Q: How can a small helical binder grip a surface that mixes oily side chains, charges and exposed backbone? The site lies on a putative quinol monooxygenase from Maridesulfovibrio sp.

The target is: MTARIKAKSGCVDELRARLEKSVGGCAGQEGLLIYYLHQDKDDPALFMVYGHFSSEASYRMHMDSELLRKTYDDIVGLVESLPEVKFWTMLEKTGV

The starting minibinder is: SEERERIVEAAEAVREIRAAYREARRRGGSSGALRAIIRAARRVFFELHVYAAGNEEELKELLSEEELQELVEIAGQQ

Predicted starting complex, target first:
């Protein structure tokens, strides 16, 4: 999973803080293997979350979770557009 | 499919929210009426996240970028 999130002008610092809190709050969620927040190297207003889930069921549970509902309520006034979420099939990995 | 039907329902809700918001603004709407519309927009904002993931082509067929941007603007009001 990847989620692309773009901050409104003047909202970068607040959006970042909300996203950091949200990602930290996902700690220990069942079936959530990786959940990493990134900021674009060239555009400080652009963020990306990389998520890796043990199953489609755990992904669906996360996407409809009360934690994520609260995150969306907190950030809706800070984002320029609807966050773009894409689902991926992992073909290969190395490292961690 | 159920996901497609939910995306269609969300798109209809976006259009209804846009119409209600414009009417409330045109009438000089009460803060209570505007807050209710904003709250509905926030629910649809989240629902689109749930149902549009992996279905972005279908979402784009049903709602223009302009319609989506207006939803985000309404949902972001205080």
């Amino acid at each position: 999973m990847t989620a692309r999130i773009k901050a409104k002008s003047g909202c970068v610092d607040e959006l970042r803080a909300r996203l950091e809190k949200s990602v930290g709050g996902c700690a220990g969620q069942e079936g959530l293997l990786i959940y990493y927040l990134h900021q674009d190297k060239d555009d400080p207003a652009l963020f990306m979350v990389y998520g890796h889930f043990s199953s489609e069921a755990s992904y669906r549970m996360h996407m409809d979770s009360e934690l994520l509902r609260k995150t969306y309520d907190d950030i809706v006034g800070l984002v320029e557009s609807l966050p773009e979420v894409k689902f991926w099939t992992m073909l290969e990995k190395t490292g961690v | 499919s159920e996901e497609r039907e939910r995306i269609v329902e969300a798109a209809e809700a976006v259009r209804e929210i846009r119409a209600a918001y414009r009417e409330a603004r045109r009438r000089g709407g009460s803060s209570g009426a505007l807050r209710a519309i904003i709250r509905a927009a926030r629910r649809v904002f989240f629902e689109l996240h749930v149902y549009a993931a992996g279905n972005e082509e279908e979402l784009k067929e049903l709602l223009s970028e302009e319609e989506l941007q207006e939803l985000v603007e309404i949902a972001g009001q205080q």

A: It has to cover nonpolar surface without stranding polar groups away from water. All structures and outcomes here are computed, not measured.

Q: Binder F46, in helix 2, rests against target L68, R69 and Y72, while L59 in helix 3 grazes target L82. Is F46→I/L59→Y predicted to bind better?

A: No, worse. I46 keeps only R69, Y59 still just grazes L82, and binder H49 loses target L68. Isoleucine probably lacks the ring's reach. The starting design remains the template, meaning the best so far.

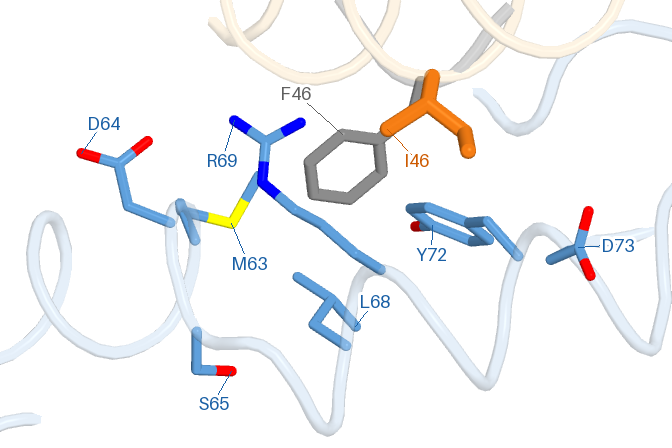
F46→I near target L68, R69 and Y72, with the old side chain gray, the new one orange and target residues blue. Throughout, dashed lines are the polar contacts of just the one model drawn; the text counts only contacts that most of the models share.

Q: F46→I/G54→E replaces the same ring and a loop glycine that brushes target V85. Does this candidate at least equal the template?

A: No, it is predicted to fall short. E54 forms a salt bridge with target R60 and meets F87, but I46 misses L68. The gains apparently cannot offset the lost ring.

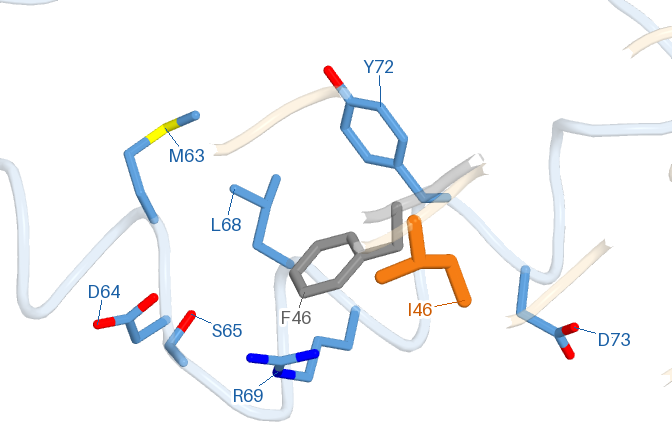
F46→I beside target L68, R69 and Y72.

Q: In helix 2, binder R42 touches target V76, and F45 contacts target Y72, V76, L82 and P83. How would binding shift with R42→M/F45→Y?

A: It is expected to weaken. M42 adds target D73 and binder E73 pairs with target K8, but Y45 loses P83. A hydroxyl may suit this nonpolar patch poorly, though either substitution could be responsible.

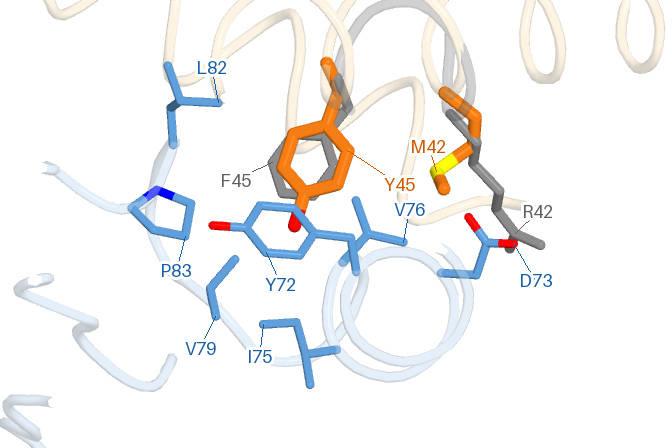
R42→M/F45→Y with target Y72, D73, V76, L82 and P83.

Q: Binder loop residue H49 touches target M63, L68 and Y72, hydrogen-bonding to that tyrosine. Does F46→I/H49→Q weaken or strengthen binding?

A: Neither; predicted binding is about steady. I46 makes only glancing contacts, while Q49 meets target Y72, L82 and P83 and hydrogen-bonds to the P83 backbone, which may compensate. The template stays.

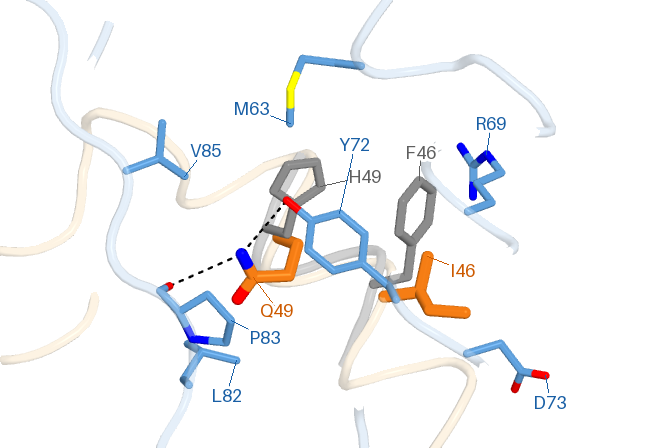
F46→I/H49→Q with target R69, Y72, L82 and P83.

Q: Binder V72, in helix 4, leans on target S81. Will F45→Y/V72→A, which also alters the ring facing target L82, give a stronger grip?

A: No, a far weaker one is predicted. No reliable bound arrangement emerges, so contacts cannot explain the drop.

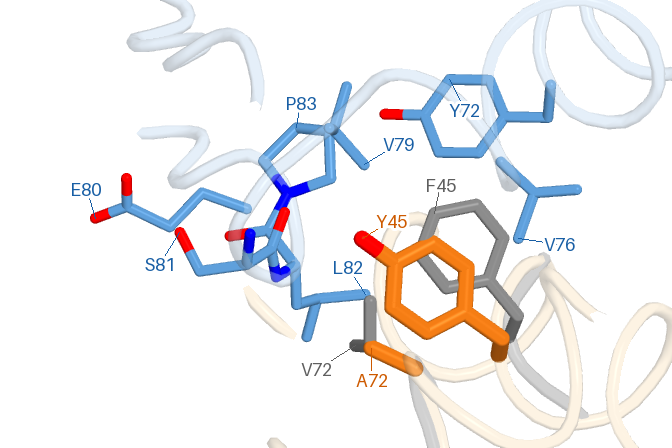
F45→Y/V72→A laid onto the template's pose near target Y72, S81 and L82.

Q: F46→H/G76→Y changes the ring beside target L68 and a helix 4 glycine that skims target V76 and G77. Is it predicted to be the better binder?

A: No, far worse, and its placement is uncertain. Added polarity at 46 or crowding at 76 could contribute.

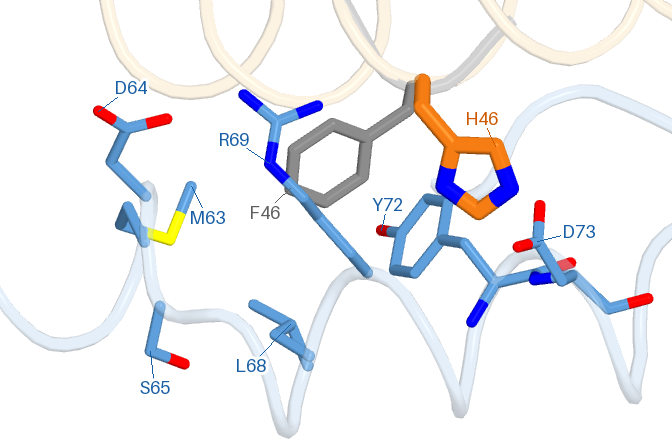
F46→H laid onto the template's pose near target L68, R69 and Y72.

Q: Binder Q69, in helix 4, lightly touches target E80 and S81. I need something at least as good as the template. Does F46→H/Q69→E clear that bar?

A: No, the prediction puts it below. H46 keeps target R69 and Y72, but both it and binder H49 lose target L68, and E69 has no stable partner. Poorer coverage of that leucine is a plausible cause.

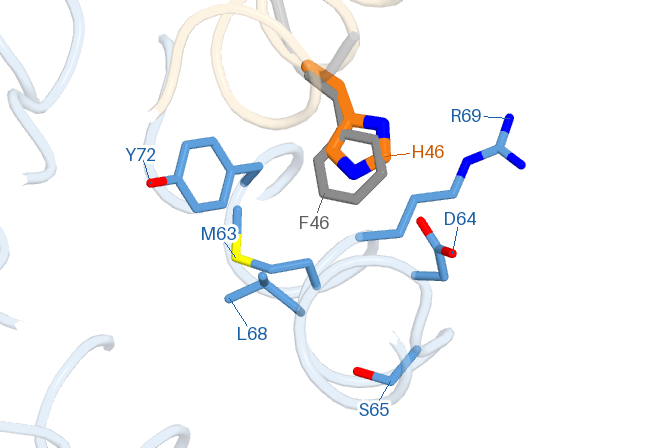
F46→H beside target L68, R69 and Y72.

Q: What would F46→W/V72→N do, enlarging the ring against target L68 and making the contact with target S81 polar?

A: Predicted binding weakens. Without a dependable pose, the contacts cannot say whether bulk or polarity is to blame.

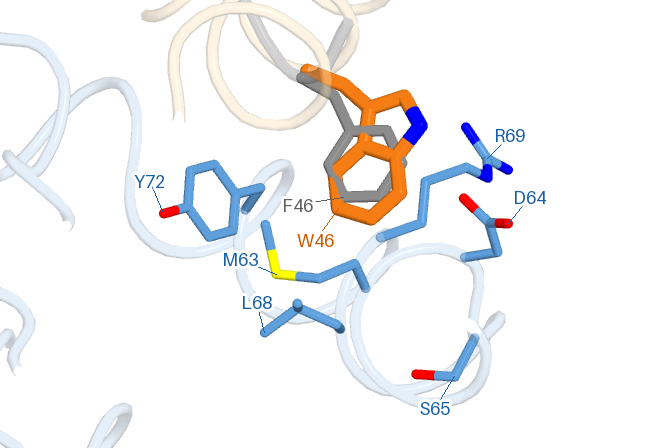
F46→W with target L68, R69 and Y72.

Q: F45→E/G76→L replaces the ring spanning target Y72 and L82, and the glycine near target G77. Does that weaken or strengthen binding?

A: It weakens sharply in the prediction, with no trustworthy pose. A carboxylate would probably be costly to bury in that oily patch, although L76 may also matter.

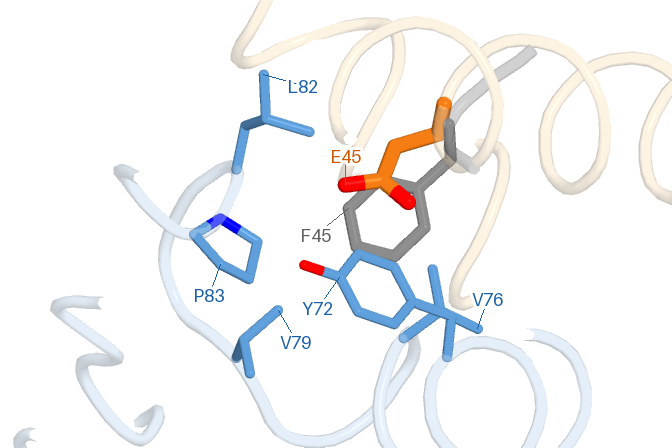
F45→E laid onto the template's pose among target Y72, V76, V79, L82 and P83.

Q: Binder H49 sits against target M63, L68 and Y72, and loop residue E56 grazes target V85 and K86. Will H49→R/E56→D engage the target more strongly?

A: Yes, stronger binding is predicted, and this candidate becomes the template. R49 touches M63 and Y72, hydrogen-bonds to the M63 backbone and forms a salt bridge with target D64. D56 has no lasting contact, so arginine's reach and charge are the likelier explanation, though the two substitutions are not separated.

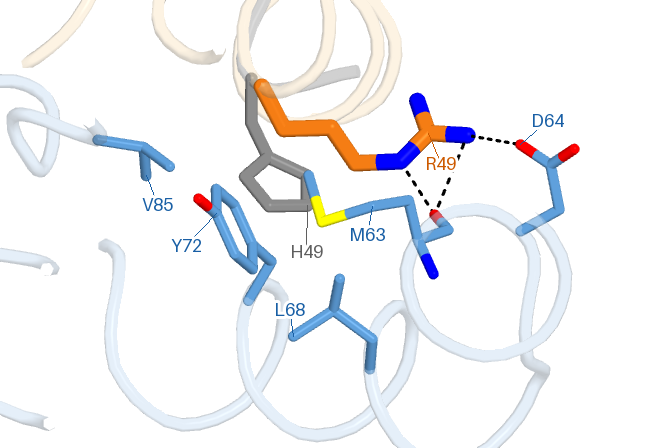
H49→R with target M63, D64 and Y72.

Q: Binder F45 now also reaches target V79, and L48 in the same helix rests on target L82. Is F45→I/L48→V predicted to bind better?

A: No, worse. I45 retains only L82, which V48 hardly reaches. Binder V72 trades target S81 for L82, and binder A75 meets target V76, but the smaller side chains probably leave the patch underfilled.

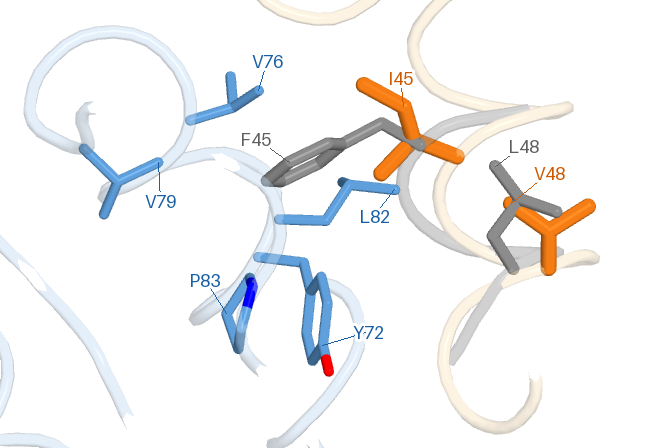
F45→I/L48→V with target Y72, V76, V79, L82 and P83.

Q: Binder loop residue A53 touches target V85, and Q69 now hydrogen-bonds to the target's E80 backbone. Does A53→Y/Q69→H measure up to the template?

A: Yes, it is predicted to roughly match it, but is not carried forward. Y53 contacts target F87 instead, H69 preserves the backbone bond, and binder E73 pairs with target K8. This looks like an even exchange.

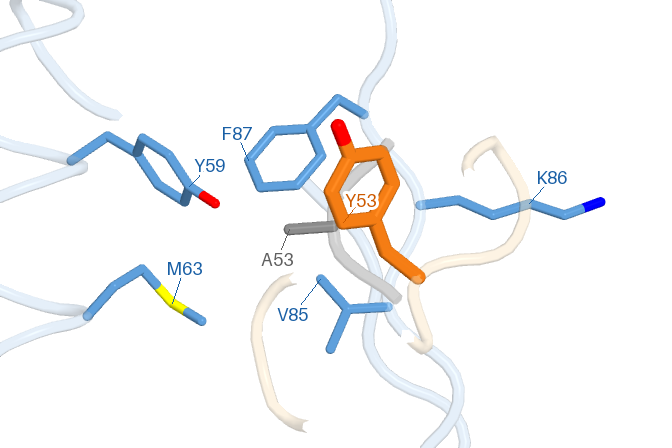
A53→Y near target V85, K86 and F87.

Q: Binder R49 holds target M63, D64 and Y72, while A52 in the loop skims target P83 and V85. How would binding shift with R49→H/A52→L?

A: It is expected to weaken greatly. H49 touches M63, Y72 and V85 and hydrogen-bonds to Y72, but the salt bridge and backbone bond vanish, which probably hurts. L52 finds no consistent partner.

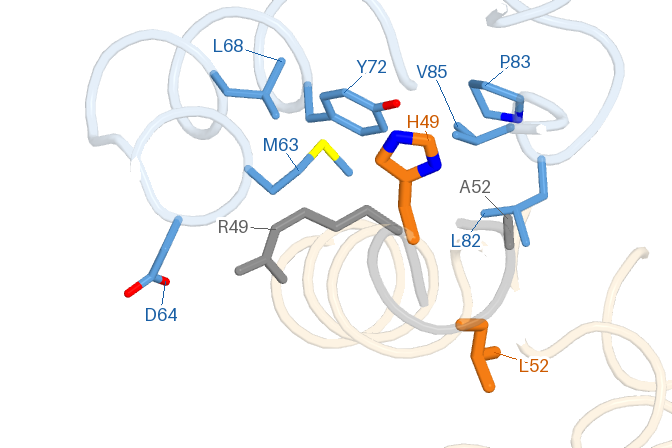
R49→H/A52→L with target M63, D64, Y72, P83 and V85.

Q: Starting from those same contacts, does R49→H/A52→K weaken or strengthen binding?

A: It weakens predicted binding. K52 reaches target L82, and H49 has its original contacts, again without D64. Losing arginine is the likely shared cost, while the milder drop suggests lysine is tolerated better than leucine at 52.

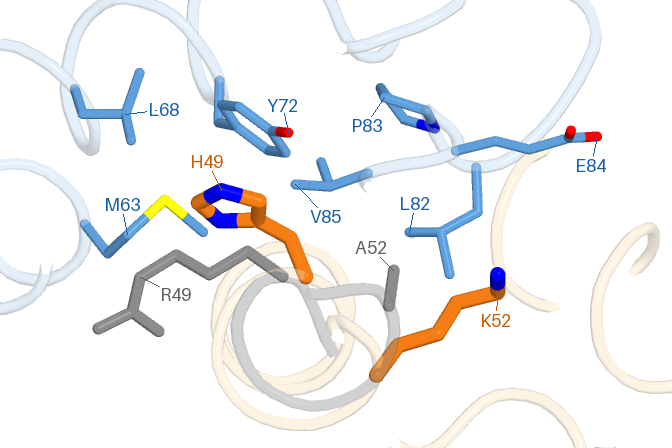
R49→H/A52→K with target M63, L68, Y72 and L82.

Q: Binder A53 rests on target V85, and E73 in helix 4 has no regular target contact. Will A53→P/E73→D tighten the grip?

A: Yes, a stronger grip is predicted, making this the template. Neither new residue keeps a target contact, but binder Y51 and V72 both gain target L82. Proline may favor a useful loop shape, though direct contacts do not explain the gain, and neither substitution can take sole credit.

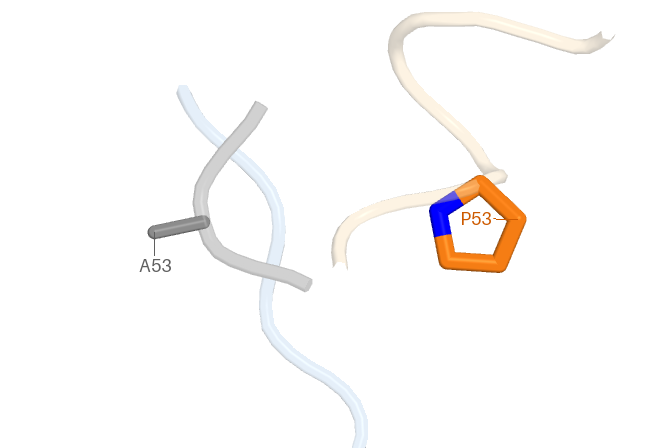
A53→P, with the old binder laid onto the new pose and no target residue close enough to draw.

Q: R49→M/D56→K replaces the arginine bonded to target M63 and D64, and a loop aspartate with no stable partner. Is this candidate predicted to be better?

A: No, far worse, and the binder shifts. M49 lies against target Y72, L82 and P83, K56 hydrogen-bonds to the target's V85 backbone, and binder P53 meets target V85 and F87. Binder F45, F46 and Y51 lose target V79, L68 and L82, respectively. Methionine cannot reproduce arginine's polar bonds, which may help hold the binder in place.

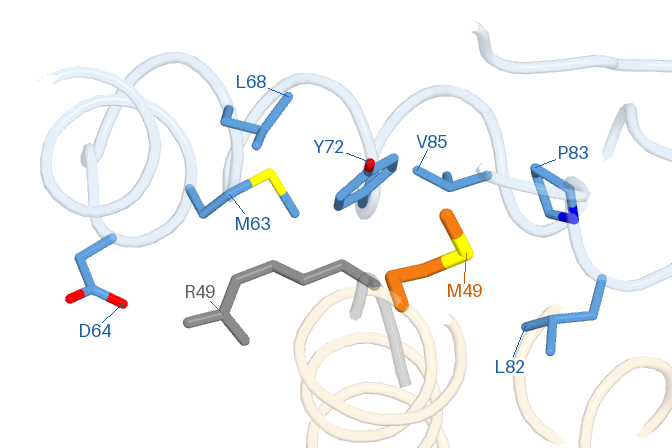
R49→M with target M63, D64, Y72, L82 and P83.

Q: Which design comes out best overall?

A: The one carrying H49→R/A53→P/E56→D/E73→D. It is predicted to bind far better than the start, with a confidently modelled interface.

Its sequence is: SEERERIVEAAEAVREIRAAYREARRRGGSSGALRAIIRAARRVFFELRVYAPGNDEELKELLSEEELQELVDIAGQQ

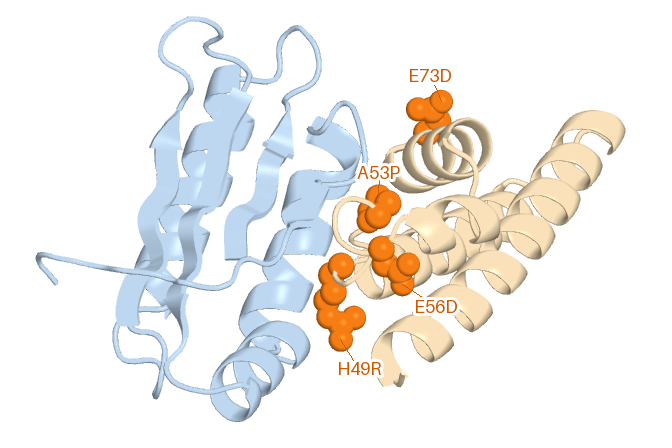
The whole final complex, with the target pale blue, the binder pale orange and side chains that differ from the start as orange spheres.

Q: What does this target want from a binder?

A: The predictions favor two phenylalanines on helix 2: F45 across target Y72, V76, V79, L82 and P83, and F46 against target L68, R69 and Y72. Binder L48, Y51 and V72 add hydrophobic cover around target L82. They also favor a long, positive side chain at 49, where arginine reaches target D64 and the M63 backbone. In the final model, binder R6 also pairs with D64, while binder N55 and Q69 hydrogen-bond to the target backbone at F87 and E80, respectively. Binder P53 and D73 are favored as a pair.

The predictions discourage replacing either phenylalanine, even with another aromatic, or exchanging R49 for histidine or methionine. Every candidate carries two substitutions, so these preferences are inferred from recurring patterns, and new contacts elsewhere seldom appear to repay losses at those three positions.